The target was a putative gamma-glutamylcyclotransferase from Leotiomycetes: MDSFSGSSSAAKIVDDDNKKQIYSPPTGKPPSDHKANRNIMLEKFQANAKPSLGQYTYIPKPFFFYGSLTDPQRLQEVLQLPTPPALKPARVKSYKIMLWGQYPALVDGPTNSYVDGMACVVETEKQQEMLEHYETTVYSVEGIRITIEGEEVAGRTFMWAGDPTELMGGTWSLEEWENGVEEEMASHFRALED

The starting binder was an antibody Fv: VH: QVQLKESGPGLVAPSQSLSITCTVSGFSLSLSNVHWVRQPPGKGLEWLGIIPIPGPTLYDSALMSRLSISKDNSKSQVFLKMNSLQSTDTAMYYCASSVQTPEELENYWGQGTLVTVSA VL: DVLMTQTPLSLPVSLGDQASISCRSSQIPQHKNQKNYLEWYLQKPGQSPKLLIYKVSNRFSGVPDRFSGSGSGTDFTLKISGVEAEDLGVYYCFQELGTKYTFGGGTQLEIK

The predicted pose of the binder on its target:
């Protein structure tokens, strides 16, 4: 049914959907990876275009989240909001999740791949700056097409902007991340104490 | 008001371990990235590491094998541990933090604590 | 490893002069949209560093408009128009780029 079942492992979802969701047109001429890649590159370029010179006004836009910010209490805390924000199940196409240690990193993926996550409208430039502070410079804000409730819209996401050689394959979940981060910090500390 | 305050041992013998506590007041440690920075006497600033809100603790690559940074949000404390001290580890040690609020960026440094490694 | 080369090491000035301090990074962003957060700090004798400029060109709250930052890629500049006595001290650039965090070597701004 809906493969947007929260912040479940993106690699697990990609594996299931990759086998069942690859579509070839019935005309017998499948879409070329070249054509799909061209469209994706154009969308990425257009999404990153700067506003006109001389005036810049932030326009509220959806952000796609796939890591710790898929927890509405965490997103509320980071944005310092009075109530938890409304997160909606969402999907992005032609991306995949890699791991930076125990942290998820969104990178370009094959045309038939996708990542499930959550989306929320970021209302102000200051809110975006608060998210950027939280994510640090190993991620960058990139334009992206987001499918929310069956509708594809232009939005933003935090994409890996660090050294790609530091990434490894694997699966990620919010629950495992919270347990693993605490254990890794404690293990490192114990090793140094001895 | 906002304050960061480092508390350390002052004088440490070579080959021993250093422990410094950064105590934070006036803002939530769970919403801030905290850096450790040192400054040897008469020299420049040296970045040691960061404990970010999300993400792994990062360290200066040359010192990584001897450093540990951790925190306790409930006590509003950040800890720096360094093993196998040498005389070249003599320095003023600072903790520093920045917080992005809806209104502005905030940036705070502790006053520093001098650690002397005497031969 | 990243090197932040700061020049000059010492900058003698008369009050009211313009001052210009350069900072050059040995590393460029690995992704065209990767943020290169370049900051400038002033440290006066016996004090902790104080932030002046963040994200290359944004003045920190309370910093006079005689301070301006600029640059891109690997080359960054702090300019001070009309140096005042309170501006004397050591200036440091600081780069945050991916997992790398690096201070420049410092520039002593002092009276001729």
């Amino acid at each position: 049914m809906d493969s947007f079942s929260g912040s479940s492992s993106a690699a697990k979802i990609v594996d299931d959907d990759n086998k069942k969701q690859i579509y070839s047109p019935p005309t017998g001429k499948p879409p070329s990876d070249h054509k799909a890649n061209r469209n994706i590159m154009l969308e990425k370029f257009q999404a990153n275009a700067k506003p006109s010179l001389g005036q810049y006004t932030y326009i509220p836009k959806p952000f796609f989240f796939y890591g710790s910010l898929t927890d509405p209490q965490r997103l509320q805390e980071v944005l310092q909001l009075p109530t938890p924000p409304a997160l909606k199940p969402a999907r992005v196409k032609s991306y995949k999740i890699m791991l930076w240690g125990q942290y998820p990193a969104l990178v370009d993926g094959p045309t038939n791949s996708y990542v499930d996550g959550m989306a929320c409208v970021v209302e102000t430039e200051k809110q975006q700056e608060m998210l950027e502070h939280y994510e640090t410079t190993v991620y960058s804000v990139e334009g992206i097409r987001i499918t929310i409730e069956g509708e594809e819209v232009a939005g933003r996401t935090f994409m890996w902007a660090g050294d790609p050689t530091e990434l490894m394959g694997g699966t990620w979940s919010l629950e495992e991340w919270e347990n693993g981060v605490e254990e890794e910090m404690a293990s490192h500390f114990r090793a140094l104490e001895d | 008001q906002v304050q960061l305050k480092e508390s350390g041992p002052g004088l440490v013998a070579p080959s021993q371990s250093l422990s410094i506590t950064c105590t934070v007041s006036g803002f939530s440690l769970s919403l801030s990235n905290v850096h450790w920075v040192r400054q040897p006497p008469g020299k420049g600033l040296e970045w040691l590491g960061i404990i970010p809100i999300p993400g792994p603790t990062l360290y200066d690559s040359a010192l990584m094998s001897r450093l540990s940074i951790s925190k306790d949000n409930s006590k509003s404390q950040v800890f720096l541990k360094m093993n196998s001290l040498q005389s070249t580890d003599t320095a003023m040690y600072y903790c520093a933090s920045s917080v992005q609020t809806p209104e502005e960026l905030e940036n705070y440094w502790g006053q520093g604590t001098l650690v002397t490694v005497s031969a | 490893d990243v090197l932040m080369t700061q020049t000059p090491l010492s900058l003698p000035v008369s009050l009211g002069d313009q001052a210009s301090i350069s900072c050059r990074s040995s590393q460029i962003p690995q992704h065209k949209n990767q943020k290169n957060y370049l900051e400038w700090y002033l440290q006066k004798p016996g004090q902790s560093p104080k932030l002046l400029i963040y994200k290359v060109s944004n003045r920190f709250s309370g910093v006079p408009d005689r301070f301006s930052g600029s640059g891109s890629g690997t080359d960054f500049t702090l300019k001070i128009s009309g140096v005042e006595a309170e501006d004397l001290g050591v200036y440091y650039c600081f780069q945050e780029l991916g997992t790398k965090y690096t201070f420049g070597g410092g520039t002593q701004l002092e009276i001729k």

The site centred on a helical stretch from Glu129 to Tyr134 and the following loop through Thr137. Around it lay the strand residues Trp100 and Tyr103, and further out Glu77, Gln80, Glu142, Ala161 and His188. Binder residues are marked VH or VL and numbered sequentially along each chain; unmarked residues are the target's. All structures and binding outcomes came from a computational model, and none was measured.

## Trial 1: VH Ser30Tyr/Tyr59Val

VH Ser30 hydrogen-bonded to Glu77, while VH Tyr59 lay against His188 and hydrogen-bonded to it. With tyrosine and valine in their places, the design was inferior by the score. The model could not place it reliably, leaving the cause unclear, and the starting design remained the baseline.

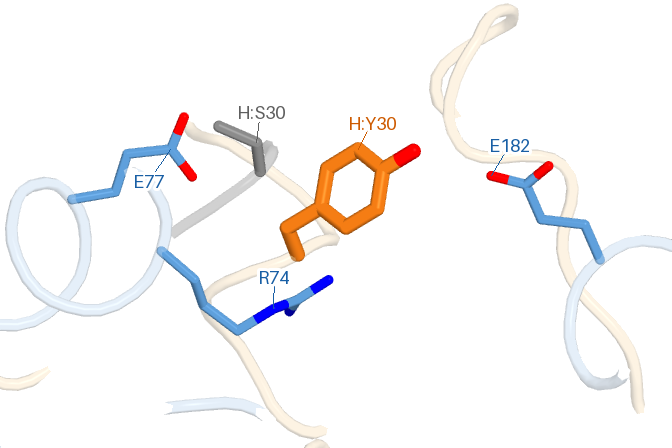
VH Ser30Tyr near Arg74, Glu77 and Glu182, with the old side chain gray, the new one orange and target residues blue. Only one of the repeated predictions is pictured each time, with dashes for its possible hydrogen bonds; the text goes by what most predictions agree on, which may be fewer bonds.

## Trial 2: VH Gln100Ile and VL Glu96Met

VH Gln100, in CDR-H3, rested on Glu129, Met130 and His133, and VL Glu96 on Thr137. The modelled interface improved, and both edits entered the baseline.

VH Ile100 kept those partners, reached Lys126 and made a backbone hydrogen bond to Gln80, whereas VL Met96 only grazed Thr137. Backbone bonds formed from VH Pro54 to Tyr103 and VH Thr101 to Lys126, and VL Lys55 paired with Glu129; VL Thr99 left Trp100. Isoleucine plausibly suited the helix's methionine and aliphatic side-chain stems, but removing a glutamate near an acidic surface may also have helped.

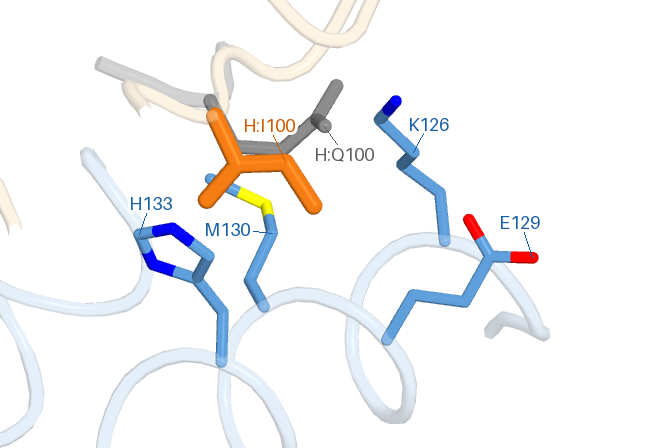
VH Gln100Ile with Lys126, Glu129, Met130 and His133.

## Trial 3: VH Leu31Tyr and VL Tyr101Met

VH Leu31 touched Glu77, and VL Tyr101 hydrogen-bonded to Thr137. Changing both was predicted to be harmful, so neither edit was kept.

VH Tyr31 still touched Glu77, but VL Met101, lacking a hydroxyl, made little contact with Thr137. VL Thr99 returned to Trp100, and the VH Pro54 bond to Tyr103 disappeared. The lost hydrogen bonds were a plausible cost, though neither edit was tested alone.

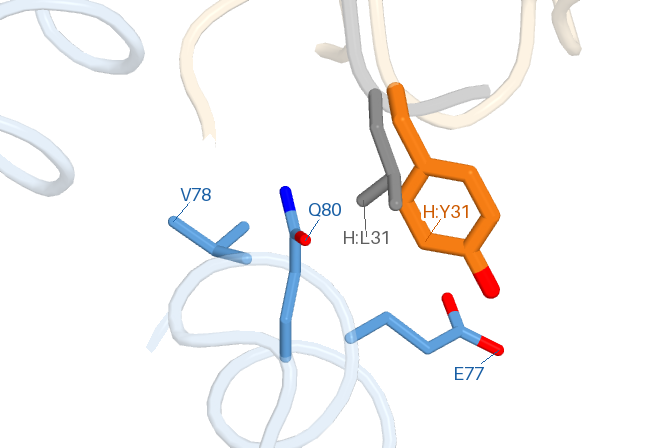
VH Leu31Tyr with Glu77, Val78 and Gln80.

## Trial 4: VL Gly98Leu/Thr99Ile

In CDR-L3, VL Gly98 bonded to Thr137 through its backbone, and VL Thr99 sat against Val138. The modelled interface deteriorated, and the baseline stood.

VL Leu98 preserved the backbone bond, while VL Ile99 lay against Trp100 instead. The binder shifted, and VH Pro54 lost its bond to Tyr103. Added bulk in this loop may have disturbed the seating of the whole Fv.

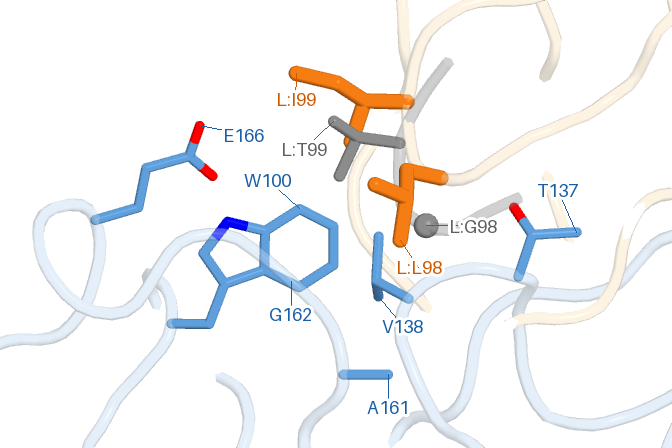
VL Gly98Leu/Thr99Ile with Trp100, Thr137, Val138 and Glu166.

## Trial 5: VL Lys32Asn

VL Lys32, in CDR-L1, had no consistent partner on the target. Asparagine was predicted to be harmless but brought no gain, and was not adopted. The pose moved, yet the new side chain found no lasting contact either, suggesting that this position contributed little.

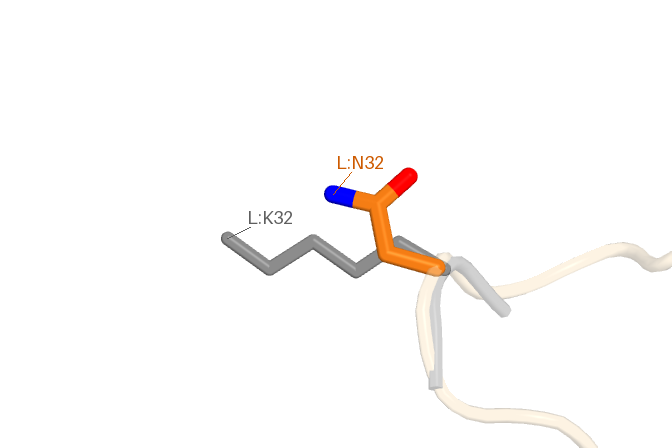
VL Lys32Asn, with the old binder laid onto the new pose and no target residue close enough to draw.

## Trial 6: VH Ser98Asp

VH Ser98 made a backbone hydrogen bond to His133. With aspartate the design was level by the score, and serine stayed.

In a shifted pose, VH Asp98 retained that bond and added another to His133. The cost of desolvating a carboxylate near an acidic helix may have cancelled the benefit.

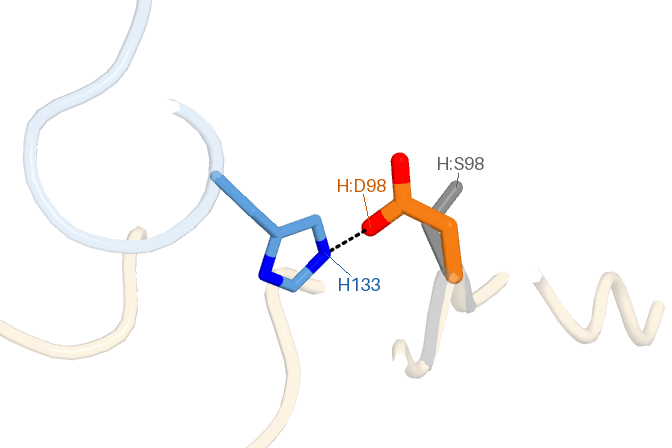
VH Ser98Asp with His133, the old binder laid onto the new pose.

## Trial 7: VH Gly55Met/Thr101Leu

Both original residues made backbone hydrogen bonds, VH Gly55 to Tyr103 and VH Thr101 to Lys126. The double edit was inferior by the score and was dropped.

VH Met55 traded its bond for packing against Tyr103 and Tyr139, while VH Leu101 kept its bond. As the binder moved, VH Asn33 gained packing on His133 and VL Tyr101 on Thr137, but VH Ile100 lost Lys126 and Glu129. The new packing apparently did not repay the looser hold on the helix.

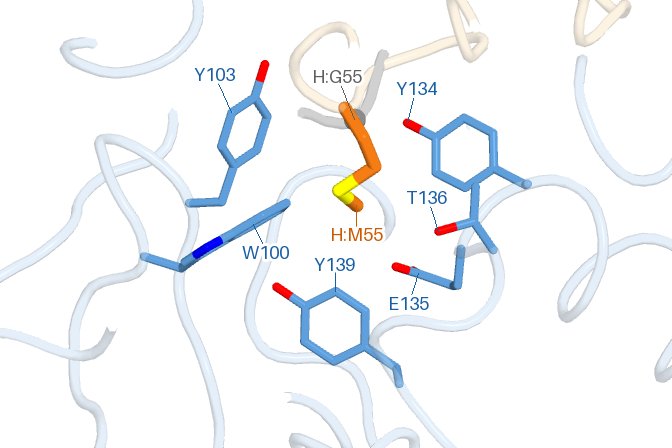
VH Gly55Met with Trp100, Tyr103, Tyr134 and Tyr139.

## Trial 8: VL Gly98Asn

VL Gly98, with its backbone bond to Thr137, was now changed alone. Asparagine was predicted to be harmful, and glycine was retained.

The bond survived, but the Fv repositioned. VL Lys55 switched from Glu129 to Glu132, VL Gln30 reached Asp163 and VL Thr99 met Trp100, while the bonds from VH Pro54 to Tyr103 and VL Tyr101 to Thr137 broke. Since both polar and nonpolar replacements accompanied a decline, this position probably needed glycine's small size or backbone freedom.

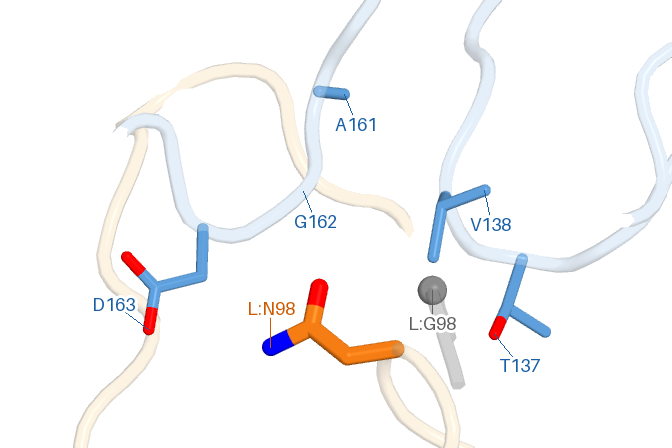
VL Gly98Asn with Thr137, Val138, Ala161, Gly162 and Asp163.

## Trial 9: VH Pro56Ala

VH Pro56, in CDR-H2, lay against Trp100 and Tyr103. With alanine the modelled interface improved greatly, and this became the baseline.

VH Ala56 kept both aromatic contacts and added a backbone hydrogen bond to Tyr103. Proline lacks an amide hydrogen and restricts the backbone, so alanine may have supplied a donor or let the loop settle. In the adjusted pose, VH Leu31 reached Gln80, VH Asn33 packed against His133, and VH Ser98 made a second bond to that histidine.

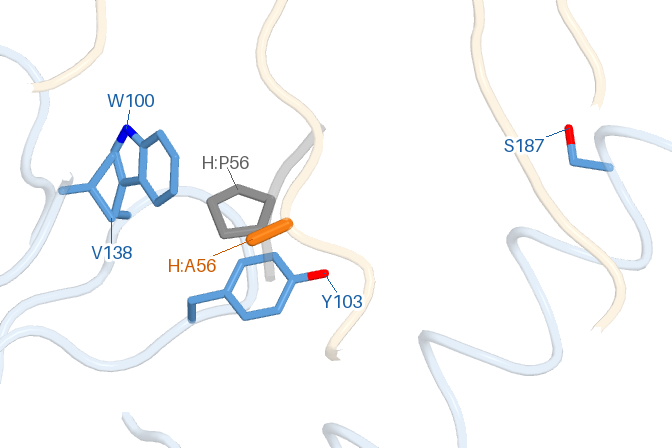
VH Pro56Ala with Trp100, Tyr103, Val138 and Ser187.

## Trial 10: VH Leu31Tyr/Ser98Tyr

VH Leu31 now touched Glu77 and Gln80, and VH Ser98 held His133 by backbone and side chain. The design with two tyrosines was far inferior by the score and was discarded.

The binder shifted. VH Tyr31 kept Glu77 and made a backbone bond to His133 but lost Gln80, and VH Tyr98 retained only its backbone bond. Two large rings may have crowded this area, although their separate effects were unresolved.

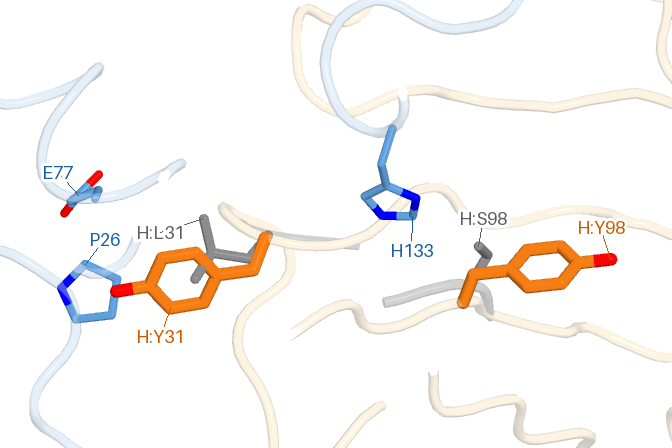
VH Leu31Tyr/Ser98Tyr with Pro26, Glu77 and His133, the old binder laid onto the new pose.

## Trial 11: VH Pro54Ala

VH Pro54 leaned on Tyr134 and bonded to Tyr103 through its backbone. Alanine left the modelled interface essentially unchanged, so proline stayed.

VH Ala54 kept both interactions and reached Trp177. With the accompanying shift, however, VH Ser30 lost its bond to Glu77, VH Leu31 left Gln80 and VH Asn33 stopped packing against His133. Gains and losses may have balanced.

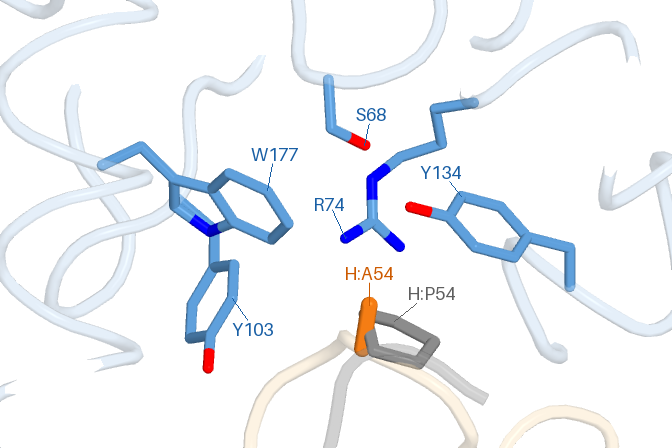
VH Pro54Ala with Arg74, Tyr103, Tyr134 and Trp177.

## Trial 12: VH Ile100His and VL Thr99Leu

VH Ile100 spanned Lys126, Glu129, Met130 and His133, with a backbone bond to Gln80, while VL Thr99 touched Val138. The pair was predicted to be very harmful and was not kept.

No dependable pose emerged. A polar ring may have fitted the helix poorly, but this was also the second decline involving a larger hydrophobic residue at VL 99.

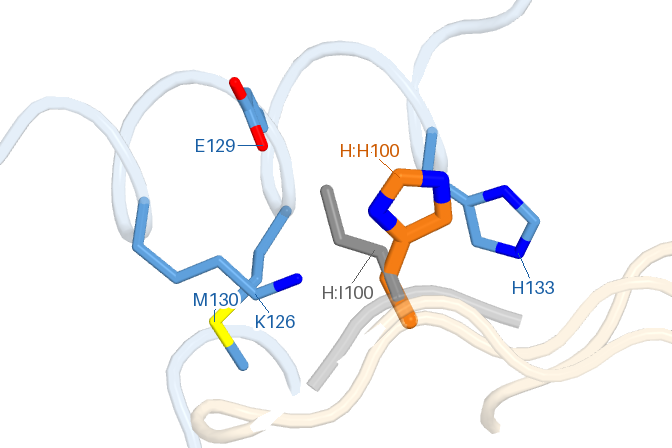
VH Ile100His with Lys126, Glu129, Met130 and His133.

## Trial 13: VL Lys55His

VL Lys55, in CDR-L2, formed a salt bridge with Glu129. With histidine the modelled interface deteriorated sharply, and lysine remained.

The pose changed, and VL His55 had no stable contact. Shorter and mostly uncharged at neutral pH, histidine presumably could not replace lysine's reach or its attraction to the acidic helix.

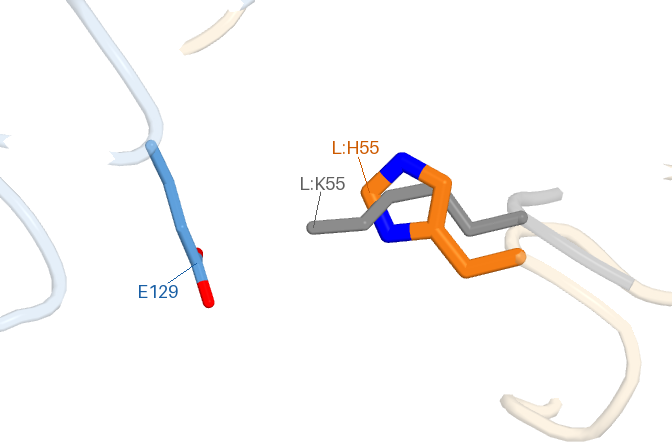
VL Lys55His with Glu129.

## Trial 14: VH Asn33Leu/Pro52Met

VH Asn33 packed against His133 and hydrogen-bonded to its backbone and side chain; VH Pro52 touched Thr136. The edited design was superior by the score, and both edits were kept.

VH Leu33 gave up those bonds but covered His133 and Thr136, while VH Met52 bridged Thr136 and Trp100. The binder resettled, with VL Thr99 reaching Trp160 and bonding to Glu166, as the bonds from VH Ser30 to Glu77 and VH Gly55 to Tyr103 were lost. Broader nonpolar packing probably outweighed the polar losses, though neither edit could be credited alone.

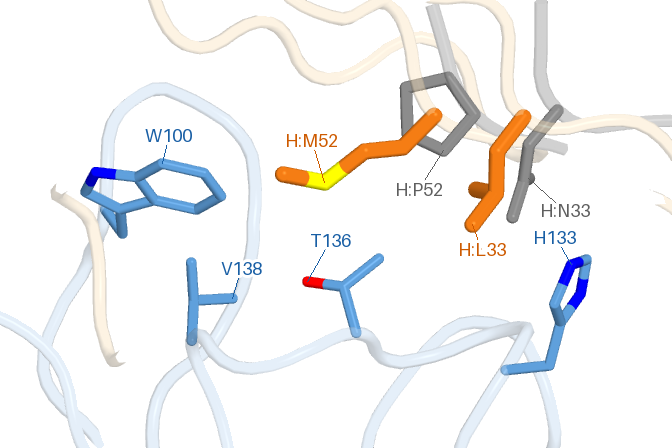
VH Asn33Leu/Pro52Met with Trp100, His133, Thr136 and Val138.

## What the target wants from a binder

The best design carried VH Asn33Leu/Pro52Met/Pro56Ala/Gln100Ile and VL Glu96Met. It had a confidently modelled interface and was far superior to the start by the score: VH: QVQLKESGPGLVAPSQSLSITCTVSGFSLSLSLVHWVRQPPGKGLEWLGIIMIPGATLYDSALMSRLSISKDNSKSQVFLKMNSLQSTDTAMYYCASSVITPEELENYWGQGTLVTVSA VL: DVLMTQTPLSLPVSLGDQASISCRSSQIPQHKNQKNYLEWYLQKPGQSPKLLIYKVSNRFSGVPDRFSGSGSGTDFTLKISGVEAEDLGVYYCFQMLGTKYTFGGGTQLEIK

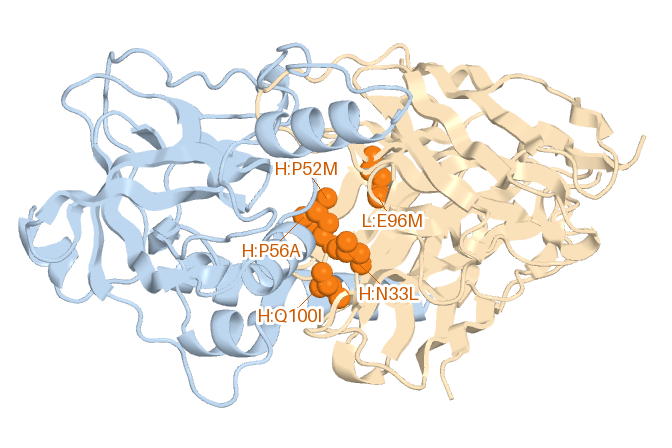
The final complex, with the target pale blue, the binder pale orange and side chains differing from the start as orange spheres.

The predictions favored aliphatic side chains at the centre of the site: isoleucine at VH 100 against the Lys126 to His133 helix, and leucine at VH 33 together with methionine at VH 52 across His133, Thr136 and Trp100. Beside Trp100 and Tyr103, they favored alanine over proline at VH 56, the clearest gain from a single edit.

Around this core, they favored keeping a small polar residue at VH 98 for His133, glycine at VL 98 and tyrosine at VL 101 for Thr137, and threonine at VL 99. Lysine was strongly preferred to histidine at VL 55, although the salt bridge evident in the final model joined VL Lys35 to Glu132.

The predictions argued against replacing VL Gly98 or removing the charge at VL 55. Less certainly, because these edits came in pairs, they disfavored tyrosine at VH 31 or VH 98, methionine at VH 55, histidine at VH 100 and larger hydrophobes at VL 99. An added hydrogen bond or contact did not by itself ensure a predicted gain, since the whole Fv often moved and lost contacts elsewhere.